# Fitting a minibinder to a charged, helical patch on a YdhG-like protein

A surface that mixes oily side chains with charges of both signs poses an awkward chemical problem. A partner has to cover the hydrophobic parts without stranding a charge away from water or pressing it against a like one. The site here, on a bacterial YdhG-like domain-containing protein, was such a surface: mostly helical, with leucines and a tyrosine set among acidic residues and lysines.

The target sequence: MSDVKTKKNNQSPLDFINTVAHTTRKEDSLYLLELMETVTGKKPVMWGDSIVGYDEYEMVYASGRKAHWPMVGFSPRKQNLSIYIMPGFSIIDDLLPVLGKHKTSKACLYINKLADVDLDILKQIIERAITYMRAKY

The starting 65-residue minibinder: QDPLDMVEEVFKGGKAGDKHYRIARYLASEANPEARREIISYFRRRAKELGSKKFLEIYEDVKRQ

Folding the sequences together gives this model.
Amino acid sequence: MSDVKTKKNNQSPLDFINTVAHTTRKEDSLYLLELMETVTGKKPVMWGDSIVGYDEYEMVYASGRKAHWPMVGFSPRKQNLSIYIMPGFSIIDDLLPVLGKHKTSKACLYINKLADVDLDILKQIIERAITYMRAKY
Amino acid sequence: QDPLDMVEEVFKGGKAGDKHYRIARYLASEANPEARREIISYFRRRAKELGSKKFLEIYEDVKRQ
């Protein structure tokens, strides 16, 4: 979320995922699309060019400026799947060691392919993230 | 664009792992009624072609929706 132009729009998430050329990443993206819809009870919405987001919250910066962000989401990238864990990783410290192959940076959980991870653990991570965000906002 | 086209692409290799059940259900639920009927027919045909119990299970699951 480093681009100040990352905003909700009316582009179809399914159409976007259909443009993903990497076969495994496309299949994994379809799985995530459904999983996050099920966990959140919300329809996916595109944010910017490449982020599939679920639900929404308002952040107020120190300056008083307000912005809107998805509560959870993902983005298929050239090299991996980026999964957005907005609360940060302290709320899932016990789950990351048993998730499987991944990397973390800032608010992003990076997974090469879903075959590398335990899908029940991934579901629990998403559940904790959305529960935390809904309680806080 | 079309949930049927995506089903054909995802399943052309005969894969039917645990995650594929969710993908099939999701794409069928996003399809208009005509595309949904074609998706159901696709899985029935592929189950016969492959002799696949898993494709048959997907067919039955999607049909019940």

Every structure and binding outcome here was computed, and none was measured. Each variant carried one substitution and was compared with the incumbent, the best design up to that point.

## Arg22Glu

Binder Arg22, in helix 2, lay against target Tyr31 and Glu34 and formed a salt bridge with the latter, though it also sat near target Lys123. The predicted verdict on glutamate was strongly detrimental. The variant had no reliable docked position, probably because it gave up the salt bridge and set acid against acid.

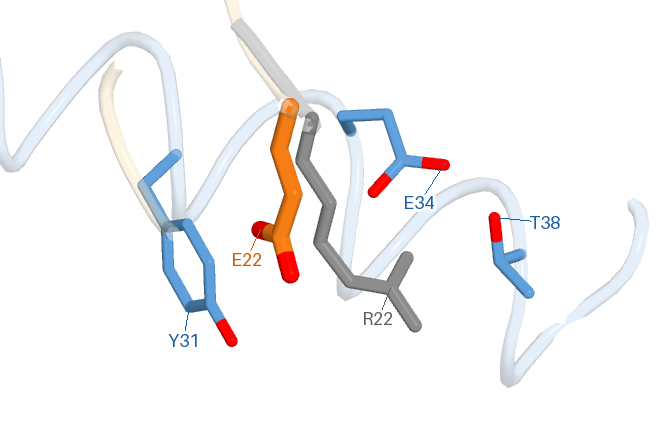
Arg22Glu overlaid on the earlier design's pose near target Tyr31, Glu34 and Thr38, with the old side chain gray, the new one orange and target residues blue. Throughout, dashed lines are the polar contacts of just the one model drawn; the description keeps to bonds found in a majority of the models.

## Glu30Arg

Further along helix 2, binder Glu30 paired with target Lys43. With arginine there, binding was expected to persist essentially unchanged, and the incumbent stayed. The arginine bridged to target Glu37 but brought its positive charge close to Lys43, so gain and loss may have cancelled.

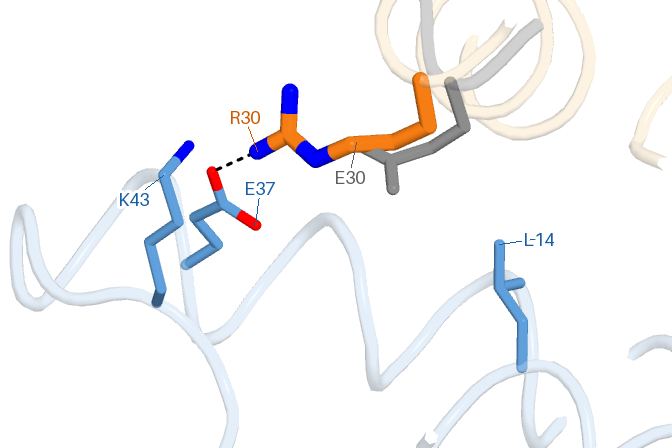
Glu30Arg beside target Leu14, Glu37 and Lys43.

## Gln1Asn

Binder Gln1, in the loop at the start of the chain, grazed target Asp15 and Asn18. Predicted affinity with asparagine was about the same. The shorter amide settled against Asn18, apparently to little effect, and was not kept.

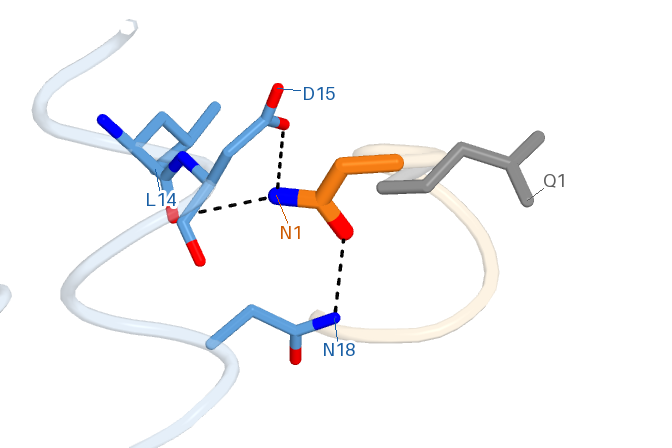
Gln1Asn near target Leu14, Asp15 and Asn18.

## Lys19Glu

Binder Lys19, in helix 2, formed a salt bridge with target Asp28 and rested on Tyr31. With glutamate, modelled binding deteriorated sharply. No convincing complex emerged, most likely because the positive partner for Asp28 was gone.

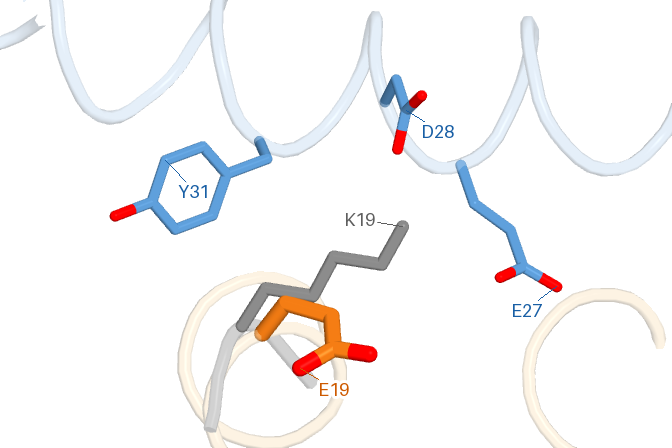
Lys19Glu overlaid on the earlier design's pose, with target Glu27, Asp28 and Tyr31.

## Leu27Tyr

Binder Leu27, also in helix 2, made a hydrophobic contact with target Leu14. Given a tyrosine, the binder was predicted to bind far less strongly. Its placement became uncertain, which suggests that a bulky ring with a polar tip did not fit the space leucine had filled.

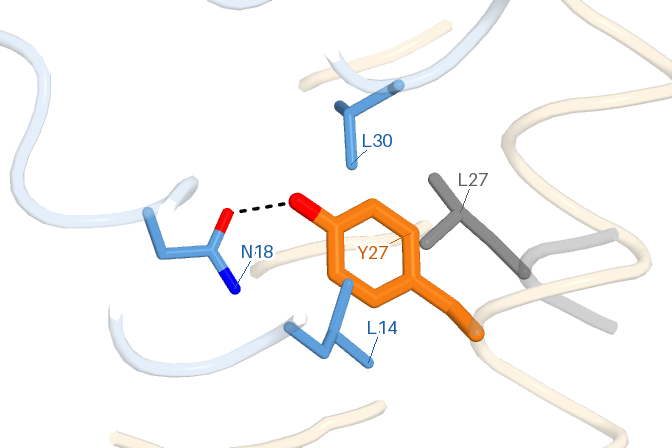
Leu27Tyr among target Leu14, Asn18 and Leu30.

## His20Arg

Binder His20, in helix 2, hydrogen-bonded to target Glu27. Modelled with the target, the arginine variant appeared the stronger binder, and it became the incumbent. Arg20 lay along Glu27 and formed a salt bridge with it, while binder Val10 lost its contact with that glutamate. Histidine is mostly uncharged at neutral pH, so a full positive charge probably suited this acid better.

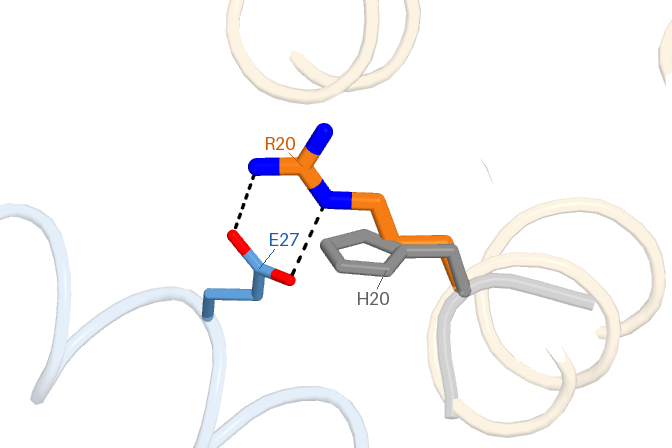
His20Arg facing target Glu27.

## Asp5Gln

Binder Asp5, in helix 1, had no consistent contact with the target. Glutamine was computed to be beneficial and was carried forward alongside Arg20. It only brushed target Asn18, which hardly explains the gain. Shedding a negative charge near a largely acidic site may have helped.

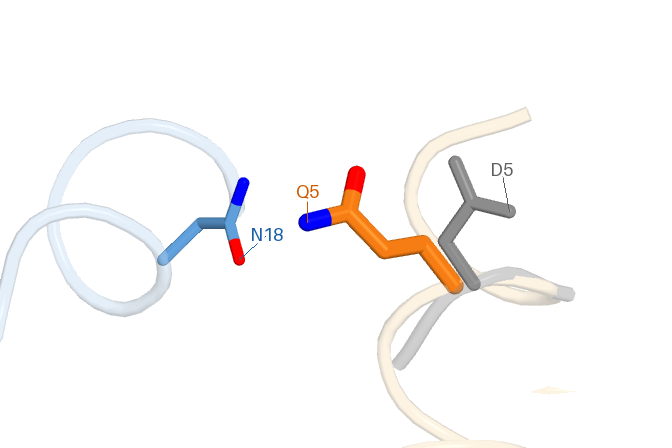
Asp5Gln near target Asn18.

## Arg20Gln

The incumbent's Arg20 leaned on target Glu27 and paired with its charge. With glutamine, binding was expected to weaken greatly. Gln20 scarcely reached Glu27, and binder Leu27 lost a contact it had been making with target Leu30. A shorter, neutral side chain seemingly could not replace the ion pair.

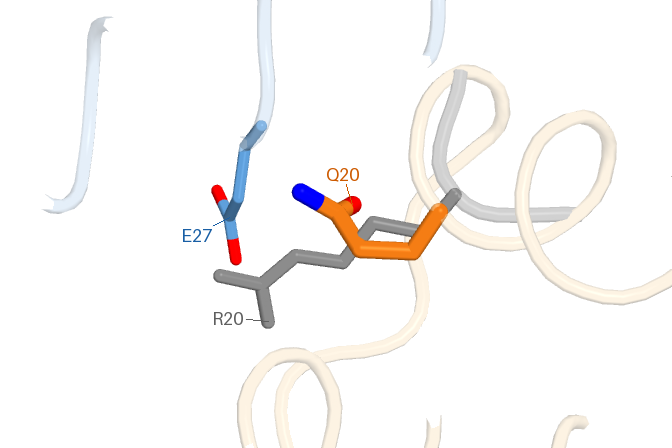
Arg20Gln opposite target Glu27.

## Arg20His

This variant exchanged Arg20, the salt-bridge partner of target Glu27, for the original histidine while keeping Gln5. Predicted affinity was much reduced. The hydrogen bond to Glu27 returned, but the salt bridge disappeared. Both histidine and glutamine had now trailed arginine, pointing to a need for charge and reach beyond simple polarity.

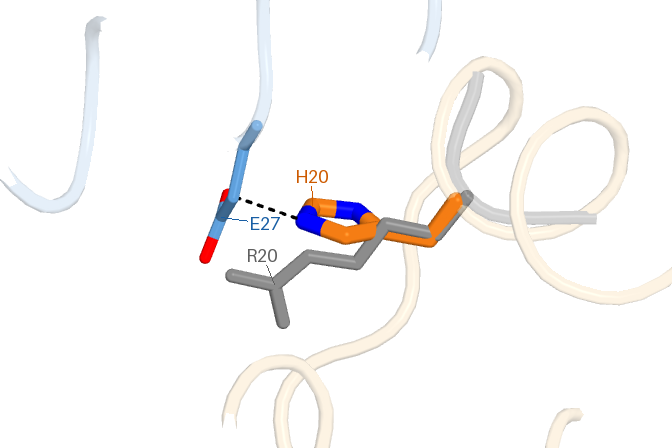
Arg20His next to target Glu27.

## Arg22Ile

In the incumbent, binder Arg22 still formed its salt bridge with target Glu34. With isoleucine, computed binding fell steeply, and no dependable binding mode was found. Isoleucine adds no negative charge, so repulsion need not account for the earlier glutamate result. Losing arginine's long, positive side chain is the likely common cause.

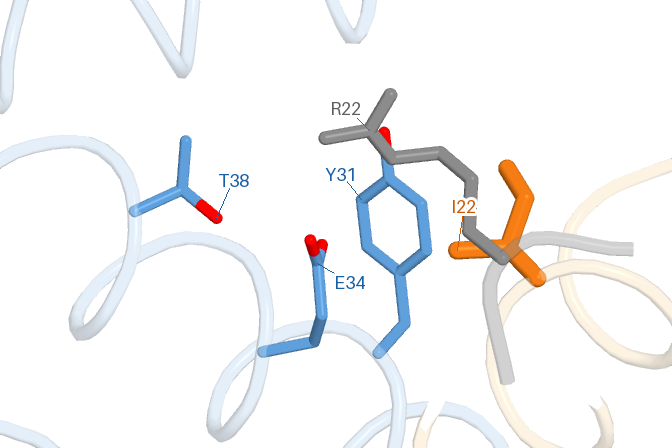
Arg22Ile overlaid on the earlier design's pose, with target Tyr31, Glu34 and Thr38.

## Lys19Glu with Gln5 and Arg20

Binder Lys19 now bridged to target Glu27 as well as Asp28, and still touched Tyr31. With glutamate in this background, the design was predicted to bind far more weakly. It again lacked a trustworthy pose, so the neighbouring Arg20 apparently could not make up for the reversed charge.

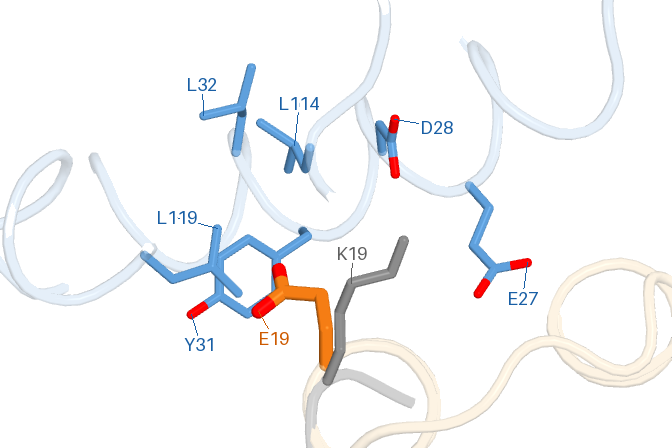
Lys19Glu overlaid on the earlier design's pose, with nearby target residues including Glu27, Asp28 and Tyr31.

## Lys19Ser

Here a small, neutral serine replaced the binder lysine that contacted target Glu27, Asp28 and Tyr31. The modelled variant looked a much weaker binder and could not be placed with confidence. Read with the glutamate variants, this implies that avoiding repulsion was not enough. Lysine's positive tip, and perhaps its hydrocarbon stem against Tyr31, seemed to be needed.

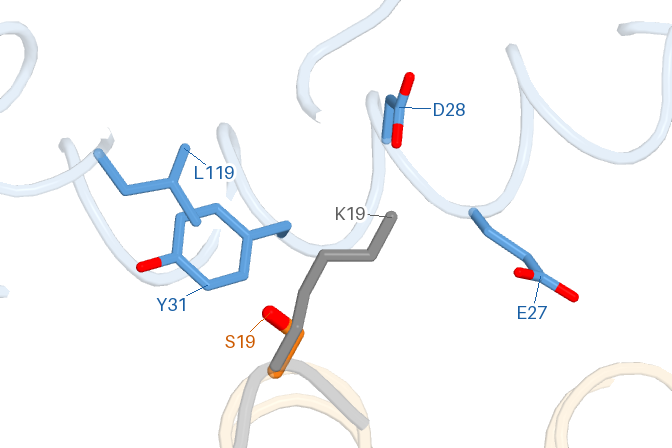
Lys19Ser near target Glu27, Asp28, Tyr31 and Leu119.

## Asp2Val

Binder Asp2, at the start of helix 1, made no lasting contact with the target. Valine was predicted to be beneficial, and it joined Gln5 and Arg20 in the new incumbent. Val2 nestled against target Asn18. The added packing, the removal of another acid, or both could explain the improvement.

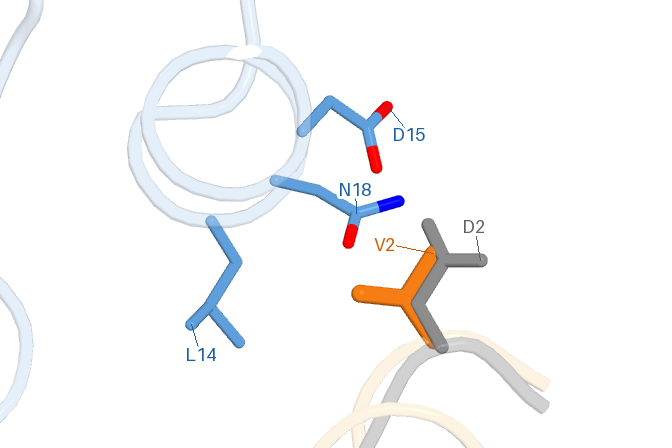
Asp2Val beside target Leu14, Asp15 and Asn18.

## Glu30Gln

Binder Glu30 now touched target Leu14 and paired with Lys43, while lying close to the like charge of Glu37. With glutamine, binding was expected to stay about level, and the incumbent stood. Gln30 kept the Leu14 contact and shed both attraction and repulsion, while binder Met6 picked up a contact with target Lys26. Acidic, basic and neutral residues had fared alike here, plausibly because the position lay between opposite charges.

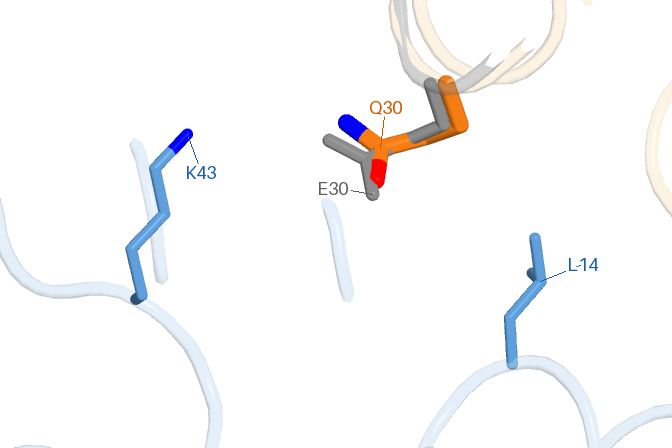
Glu30Gln with target Leu14 and Lys43.

## Glu9Asp

Binder Glu9, in helix 1, formed a salt bridge with target Lys26. Computed affinity with aspartate was far lower, and the complex was no longer well defined. Aspartate keeps the charge but is one methylene shorter, so it may have fallen short of the lysine. It also favors helices less than glutamate does.

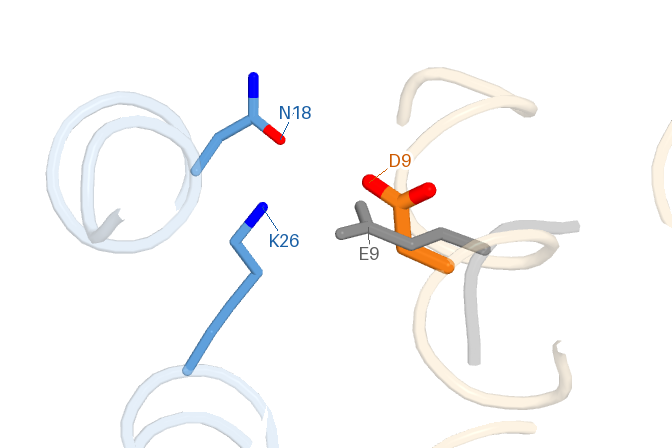
Glu9Asp near target Asn18 and Lys26.

## Lys12Ala

Binder Lys12, in helix 1, had no regular contact with the target. With alanine, predicted binding dropped sharply, and no credible docked arrangement remained. The contacts do not explain this, although an effect on overall charge or on the binder's own fold is possible.

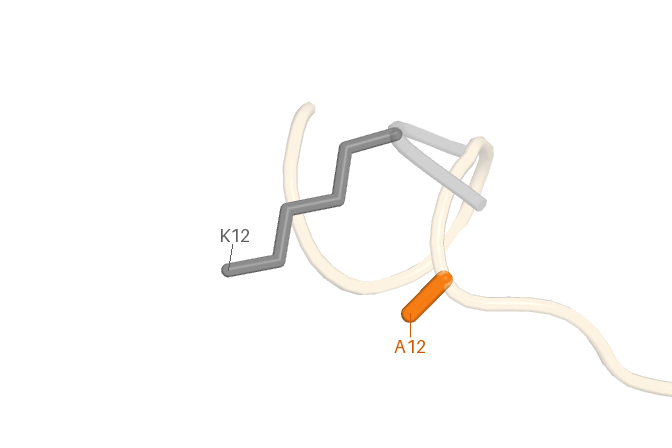
Lys12Ala overlaid on the earlier design's pose, with no target residue close enough to draw.

## The resulting design

The best design carried Asp2Val, Asp5Gln and His20Arg. It was predicted to bind far better than the starting minibinder, with a confidently modelled interface.

Its sequence: QVPLQMVEEVFKGGKAGDKRYRIARYLASEANPEARREIISYFRRRAKELGSKKFLEIYEDVKRQ

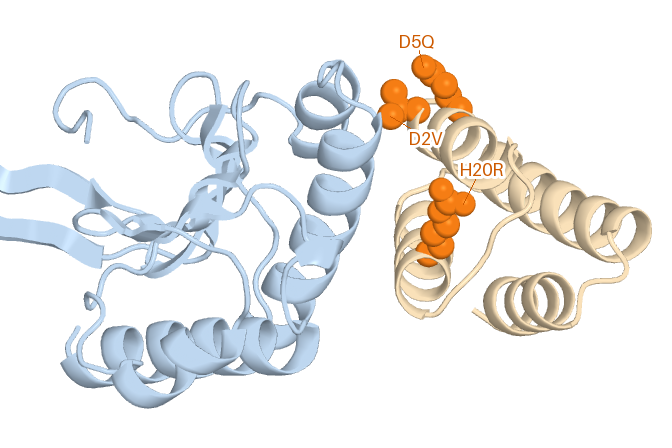
The whole final complex, with the target pale blue, the binder pale orange and the side chains that differ from the start shown as orange spheres.

## What this target wants from a binder

The predictions favor long, positive side chains along binder helix 2: Lys19 for target Asp28, Arg20 for Glu27 and Arg22 for Glu34. Every neutral or acidic replacement for these residues fared much worse. On helix 1, they favor a full-length glutamate at binder position 9 to meet target Lys26.

Hydrophobic packing completed the modelled interface. Binder Met6 lay against target Ile17, Asn18 and Leu30, and binder Ile23 against Glu27, Leu30 and Tyr31. Binder Tyr26 covered target Leu33 and Glu34 and hydrogen-bonded to Glu37. None of these was varied, so their importance is inferred from structure alone. At binder position 27, which ended up against target Leu30, leucine was strongly favored over tyrosine.

Near target Asn18, the predictions favor uncharged valine and glutamine over aspartate at binder positions 2 and 5, while positions 1 and 30 tolerated the changes tried. They argue against stripping positive charge from positions 19, 20 and 22, shortening Glu9, crowding position 27, or assuming that a residue such as Lys12 is dispensable because it makes no steady contact with the target.